# A minibinder series against an MPN domain-containing protein

The starting design was an 87-residue minibinder, set with two helices and a loop against an MPN domain-containing protein from unclassified Acidobacteriota. All structures were computed, and every effect on binding is a prediction rather than a measurement.

Target sequence: MQNTTPECLVNLTLEARILQEVIEHAKAAYPNEGCGLVSGTRFIPMPNIAQRASEFEMDPAELIKALRELRTEGEELVAIYHSHPHGPLRPSKTDIERAYYPEAAHLIVSLAELEHPRVAAFRIANGETLEIELRAIV

Starting design: SEDEAEALIQKIRASGGFTVSQVLDLLDLLGIPTASDDGGEVDVSNISDSQVKGMRRFIELMKNKKSPLTRLLVAFFRRILEQVEKR

Modelled complex:
Amino acid sequence: MQNTTPECLVNLTLEARILQEVIEHAKAAYPNEGCGLVSGTRFIPMPNIAQRASEFEMDPAELIKALRELRTEGEELVAIYHSHPHGPLRPSKTDIERAYYPEAAHLIVSLAELEHPRVAAFRIANGETLEIELRAIV
Amino acid sequence: SEDEAEALIQKIRASGGFTVSQVLDLLDLLGIPTASDDGGEVDVSNISDSQVKGMRRFIELMKNKKSPLTRLLVAFFRRILEQVEKR
């Protein structure tokens, strides 16, 4: 119990149904990485265009379209999700190098145990990561 | 217009960052379409020479910036320009 400082500036709070949709998308994409956007009200699945199985990349045109739609509807992007079909519950070195959106939380789904998906949230900025509290509300 | 897009780019440089709102404003100022209503691809058939010039101008001015949103927009414009060249 060495962290006596206040909670980091941001936690990530999601409705449980959104988190469930994210997890189901990750399972459906298995064994490939799934990815997508999360707003305060919904999950927006995105095609993974990466050419390597151990990576994810969102199509810039689809991402721009989704961001425009969020603005039109008055919604805020709160997280970017991707999955690790076989990897650990943390961002990889490549994930950190390719973080397009440091202002949003990063939601990682690990399917290393497919029957028991695990989820964690992070801030990724300046080549560094900070795990943040993920809360699911009903 | 080109003048309004240039002014927005200079404002972003003065503010020290590029936001999602500013990305979308720049796209509006340059008249860059979103991907089609039914598909995921941008329809490049109506991209004008002026729009091509605007996208190339942005890439030239901003390609060395490390901002993640700047890199996203450079990648987006490069893909559109590649498709325009194939027509």

On binder helix 2, V20, L24 and L27 lay along the target helix bearing I64, L67, R68 and R71, while D25 and D28 formed salt bridges with its arginines. The following binder loop hydrogen-bonded to target K65 and R68. On binder helix 4, L72 and F76 covered target P60, A61, L63 and I64, and binder P68 rested on Y100 in a target loop.

All mutations were in the binder. Each mutant was built on and compared with the baseline, the best design up to that point.

## Helix 4 and its surroundings

The first mutant was A35->P/P68->D. Loop residue A35 had only grazed target A61 and K65, and P68 had packed against target Y100. With both mutations included, the binder was predicted to outbind the starting design, and it became the baseline.

P35 settled against target A61, while D68 met target R98 and Y101 and formed a backbone-to-backbone hydrogen bond with that arginine. Proline lacks an amide hydrogen, so replacing it at position 68 may have enabled this bond, although neither mutation was tested alone.

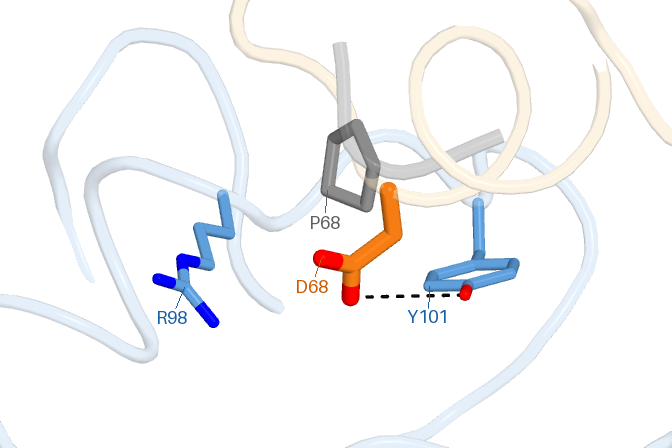
P68->D near target R98 and Y101, with the old binder laid onto the new pose, the old side chain in gray, the new one in orange and target residues in blue. These views use one predicted model apiece and draw its polar contacts as dashes; some don't hold up in repeat predictions, and the text doesn't count them.

L72->A shortened a helix 4 side chain that had contacted target E57, P60 and L63. The prediction was a gain in affinity, and the mutation joined the baseline. A72 hardly reached target P60 and L63, but binder A75 now packed against that proline in place of binder F76. Less bulk may have let the helix seat more comfortably.

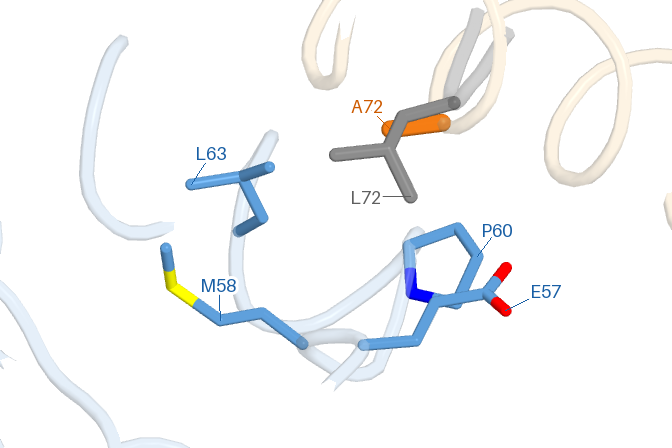
L72->A beside target E57, M58, P60 and L63.

A75->M/F76->I changed neighbors on the same helix, where A75 had touched target P60 and F76 had covered target A61 and I64. Affinity was estimated to be lower than the baseline's, and the pair was dropped. Both new side chains met target P60, and I76 kept target A61 but lost I64. Either crowding at the proline or loss of the aromatic ring could have been responsible.

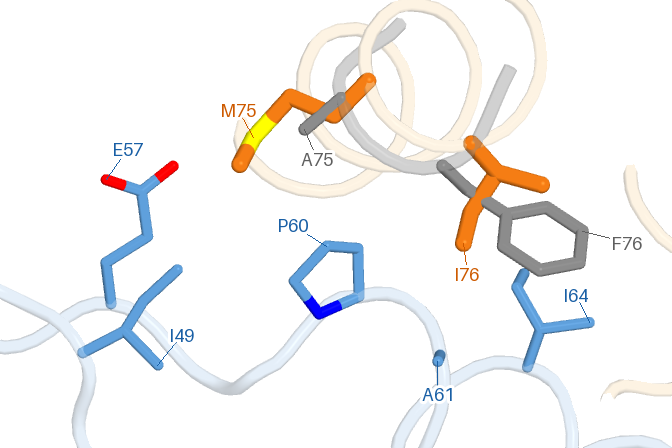
A75->M/F76->I with target P60, A61, I64 and nearby residues.

F76->W/R79->Y enlarged the ring over target A61 and I64 and replaced a helix 4 arginine that had paired with target D59. Binding was expected to stay level, so the baseline stood. W76 kept the phenylalanine's partners, whereas Y79 found no lasting contact. Binder T34 and P35 picked up target I64 as binder L27 lost it, suggesting that gains and losses roughly cancelled.

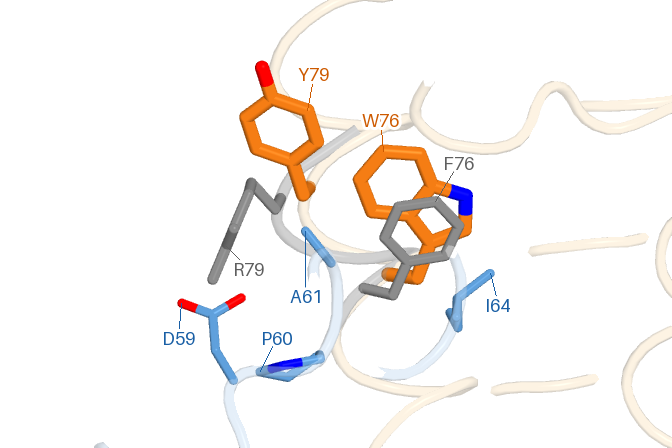
F76->W/R79->Y beside target D59, P60, A61 and I64.

## Around the target's R68 and R71

T34->W/P35->Y put aromatic residues into the loop after helix 2. T34 had packed against target K65 and R68, hydrogen-bonding to the latter, and P35 had lain against target A61 and K65. With this pair, the binder was predicted to underperform the baseline by a wide margin, and neither was kept.

W34 retained target R68, but Y35 only brushed it, and binder D28 and I32 lost their polar links to that arginine. The loop probably ran too close to the target helix to accommodate both rings.

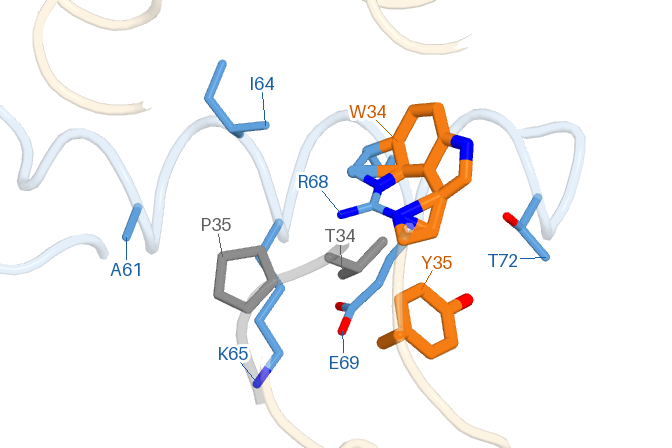
T34->W/P35->Y along the target helix, including A61, I64, K65 and R68.

In D28->Y/S67->V, helix 2 residue D28 had bridged to target R68 and R71, while loop residue S67 had made only marginal contact with target R98 and Y100. A loss of affinity was predicted, leaving the baseline unchanged. V67 packed against both of the serine's neighbors, but Y28 merely skimmed target R68. The lost salt bridges plausibly outweighed the added packing.

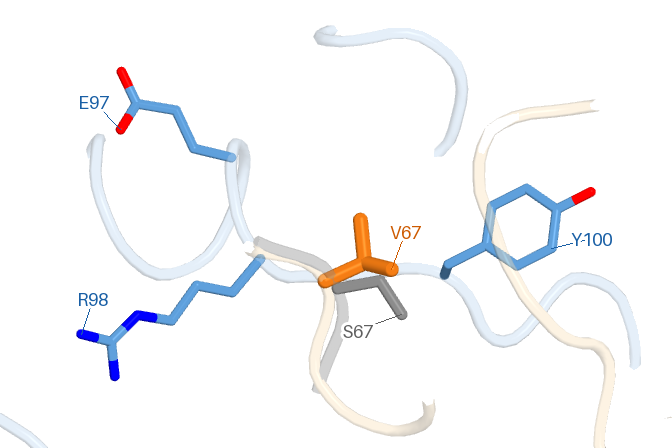
S67->V near target E97, R98 and Y100.

I32->Y/F76->M replaced a loop residue whose backbone had hydrogen-bonded to target R68, along with the ring over target A61 and I64. Estimated affinity was far below the baseline's, and the mutant was set aside. Y32 lost the hydrogen bond, and M76 reached only target I64. A displaced loop and reduced hydrophobic cover may both have contributed.

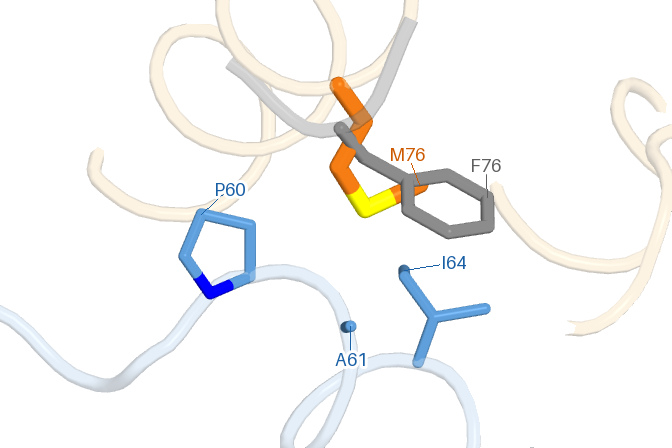
F76->M beside target P60, A61 and I64.

S15->A/T34->P altered two loop positions. S15 had scarcely reached target Y100, whereas T34 had engaged target K65 and R68. Binding was expected to remain about the same, and the baseline was retained. A15 stayed peripheral, and P34 still packed against target R68 without the hydrogen bond. That bond therefore seemed dispensable, at least with a compact replacement.

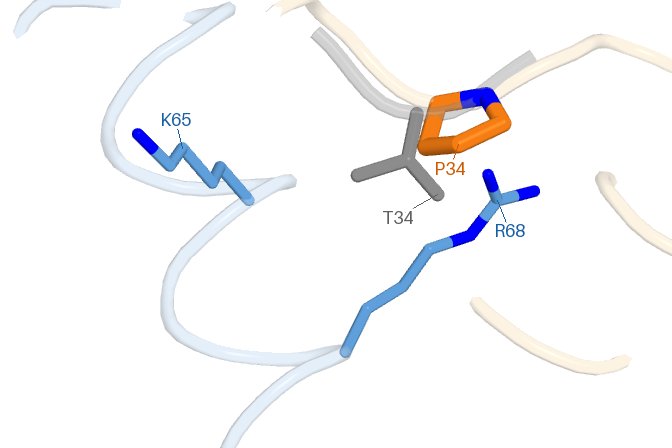
T34->P next to target K65 and R68.

D25->L/D28->L exchanged helix 2 aspartates for leucines. D25 had paired with target R71, and D28 with target R68 and R71. A binder carrying both mutations was predicted to fall short of the baseline, so they were not adopted. Neither leucine held a stable contact, and binder S21 and L27 also lost interactions. The target arginines apparently favored charge partners over more hydrophobic surface here.

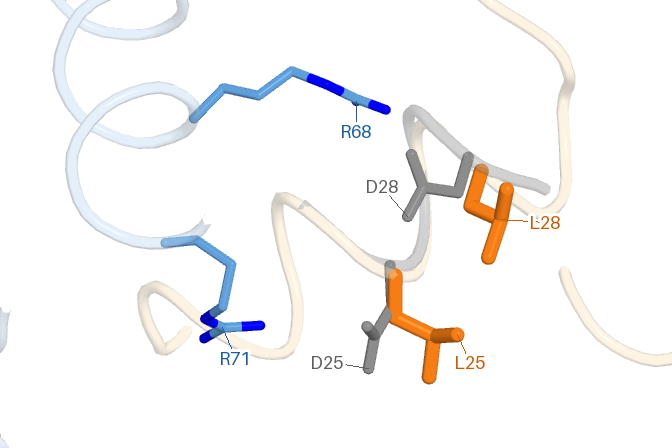
D25->L/D28->L opposite target R68 and R71.

## The flanking loops

G40->Y/K66->W placed large rings in separate loops. G40 had sat at the fringe of target A61 and E62, and K66 had formed a salt bridge with target E97. The result was a large predicted loss of affinity, and the baseline held.

Y40 only grazed target D59, as W66 did target E97 and R98, and binder D68 lost its packing on that arginine. Removing the charge pair or glycine's backbone freedom could have been costly, with little new packing in return.

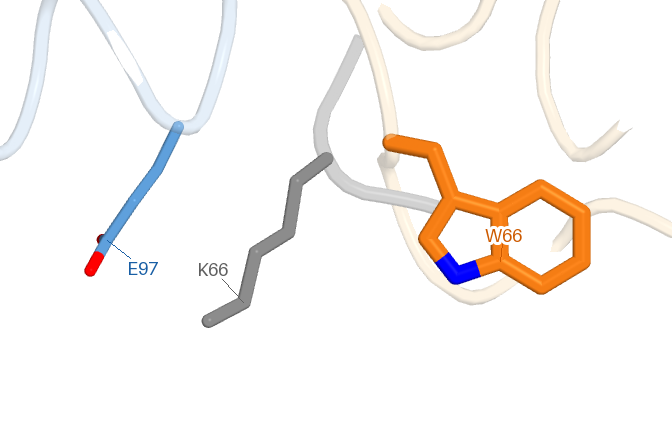
K66->W near target E97.

F18->I/S67->E changed loop residues that had both lightly touched target Y100, with S67 also near target R98. Affinity was estimated to exceed the baseline's, and both mutations were carried forward. I18 remained marginal, while E67 packed against target Y100 and binder L69 gained contact with target L63. Closer packing may have helped, though the contribution of each mutation was unresolved.

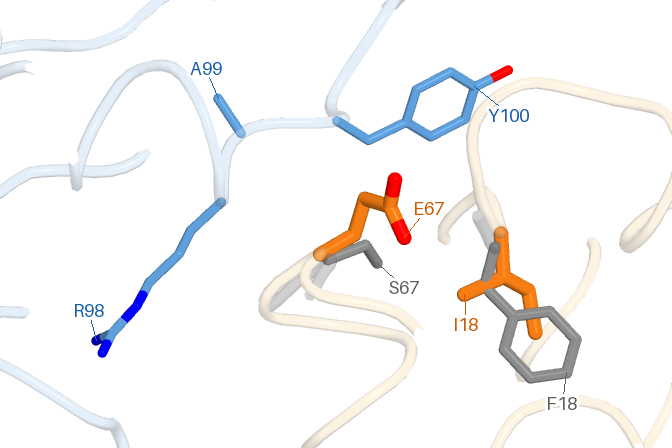
F18->I/S67->E around target R98, A99 and Y100.

I18->R put a positive charge where isoleucine had just brushed target Y100. Binding was expected to decrease relative to the new baseline, so I18 stayed. R18 found no steady partner, binder T19 lost target P102, and binder L69 lost target L63, although helix 2 gained contacts. The loss may have reflected a shifted pose, as the contacts at position 18 did little to explain it.

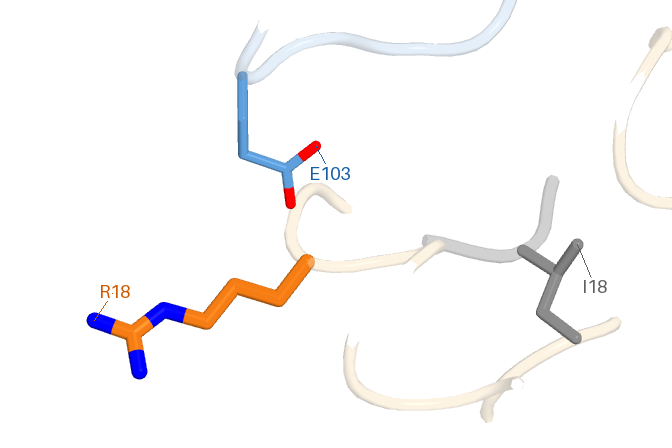
I18->R with target E103, the old binder laid onto the new pose.

## The helical core and the target's tyrosine loop

L24->F/A72->I added bulk to both contact helices. L24 had nestled among target L67, R68 and R71, and A72 had rested on target P60. With these mutations, the binder was predicted to underperform the baseline, and they were discarded.

F24 additionally reached target I64, and I72 reached target L63, but binder D25 lost its salt bridge and binder L27 its packing on target I64. The larger residues may have pushed their neighbors away, consistent with the earlier preference for alanine at position 72.

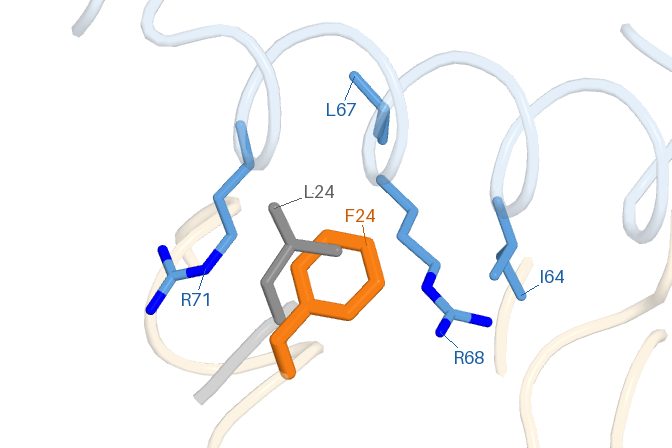
L24->F among target I64, L67, R68 and R71.

D68->E lengthened the helix 4 residue that had packed against target R98 and Y101 and bonded to that arginine's backbone. Predicted affinity was on a par with the baseline, which kept D68. E68 preserved the backbone bond, reached target F56 and hydrogen-bonded to target Y101. The cost of ordering a longer side chain perhaps offset these additions.

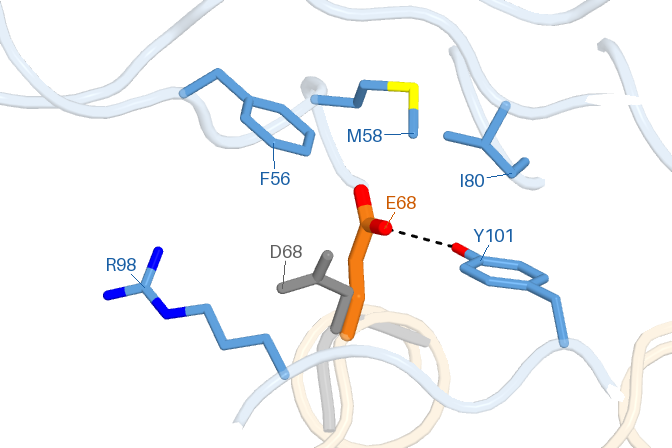
D68->E with target F56, R98, Y101 and nearby residues.

G17->Y/L24->K replaced a loop glycine at the edge of target Y100 and the leucine lying against target L67, R68 and R71. Affinity was estimated to be much lower than the baseline's, and the pair was rejected. Y17 packed against target Y100, but K24 retained only target R71. Lysine likely suited this hydrophobic, arginine-flanked site poorly, although losing the glycine could also have mattered.

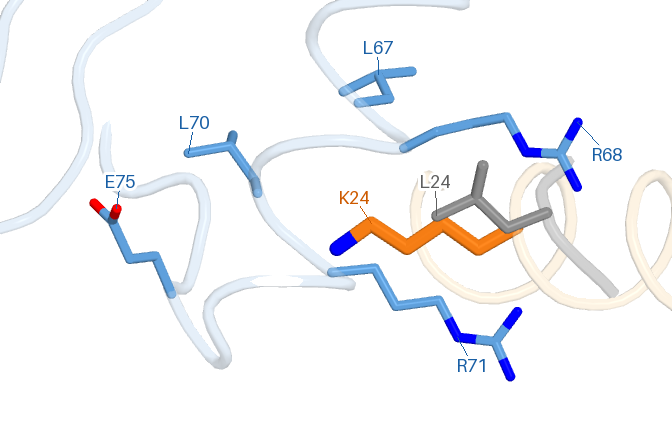
L24->K with target L67, R68, L70, R71 and E75.

E67->Q/D68->A neutralized adjacent acids where a loop entered helix 4. E67 had lain against target Y100, and D68 had engaged target R98 and Y101. Binding was expected to stay level, and the baseline was kept. Q67 hydrogen-bonded to the backbone of target Y100, while A68 packed against target R98 and Y100 and preserved the backbone bond to the arginine. That bond, shared by aspartate, glutamate and alanine, seemed more important than negative charge.

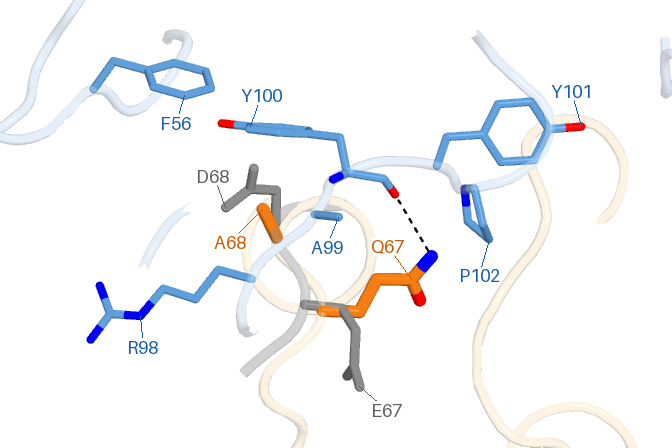
E67->Q/D68->A beside target F56 and the stretch from R98 to P102.

## The whole interface

The best design carried F18->I/A35->P/S67->E/P68->D/L72->A. It was predicted to bind far better than the start, and its interface was modelled with confidence.

Final design: SEDEAEALIQKIRASGGITVSQVLDLLDLLGIPTPSDDGGEVDVSNISDSQVKGMRRFIELMKNKKEDLTRALVAFFRRILEQVEKR

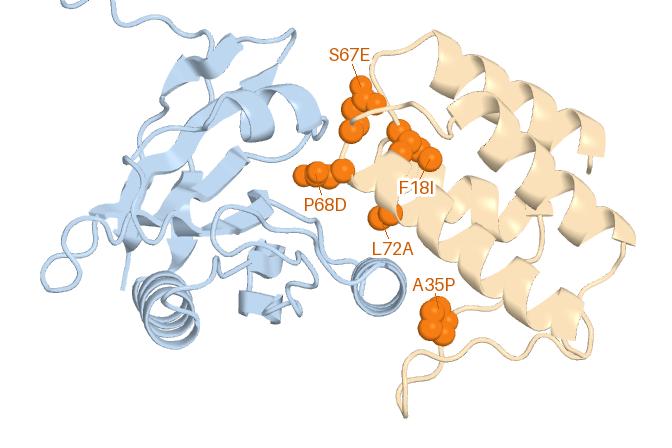
The final complex, with the target in pale blue, the binder in pale orange and side chains that differ from the start as orange spheres.

The predictions favored a binder that covered the target's hydrophobic helix face and paired with the arginines beside it. On helix 2, that meant leucines at 24 and 27 against target L67 and I64, with aspartates at 25 and 28 facing target R71 and R68. On helix 4, it meant a small residue at 72 over target P60, an aromatic ring at 76 over target A61 and I64, and a residue at 68 whose backbone could bond to target R98. Compact residues at 34 and 35 suited the loop, and glutamate or glutamine at 67 could engage target Y100.

The predictions disfavored arginine at binder position 18. On the less certain evidence of paired mutations, they also argued against removing the helix 2 acids, adding charge or bulk at 24, enlarging 75, or placing large aromatic residues at loop positions 32, 34, 35, 40 and 66.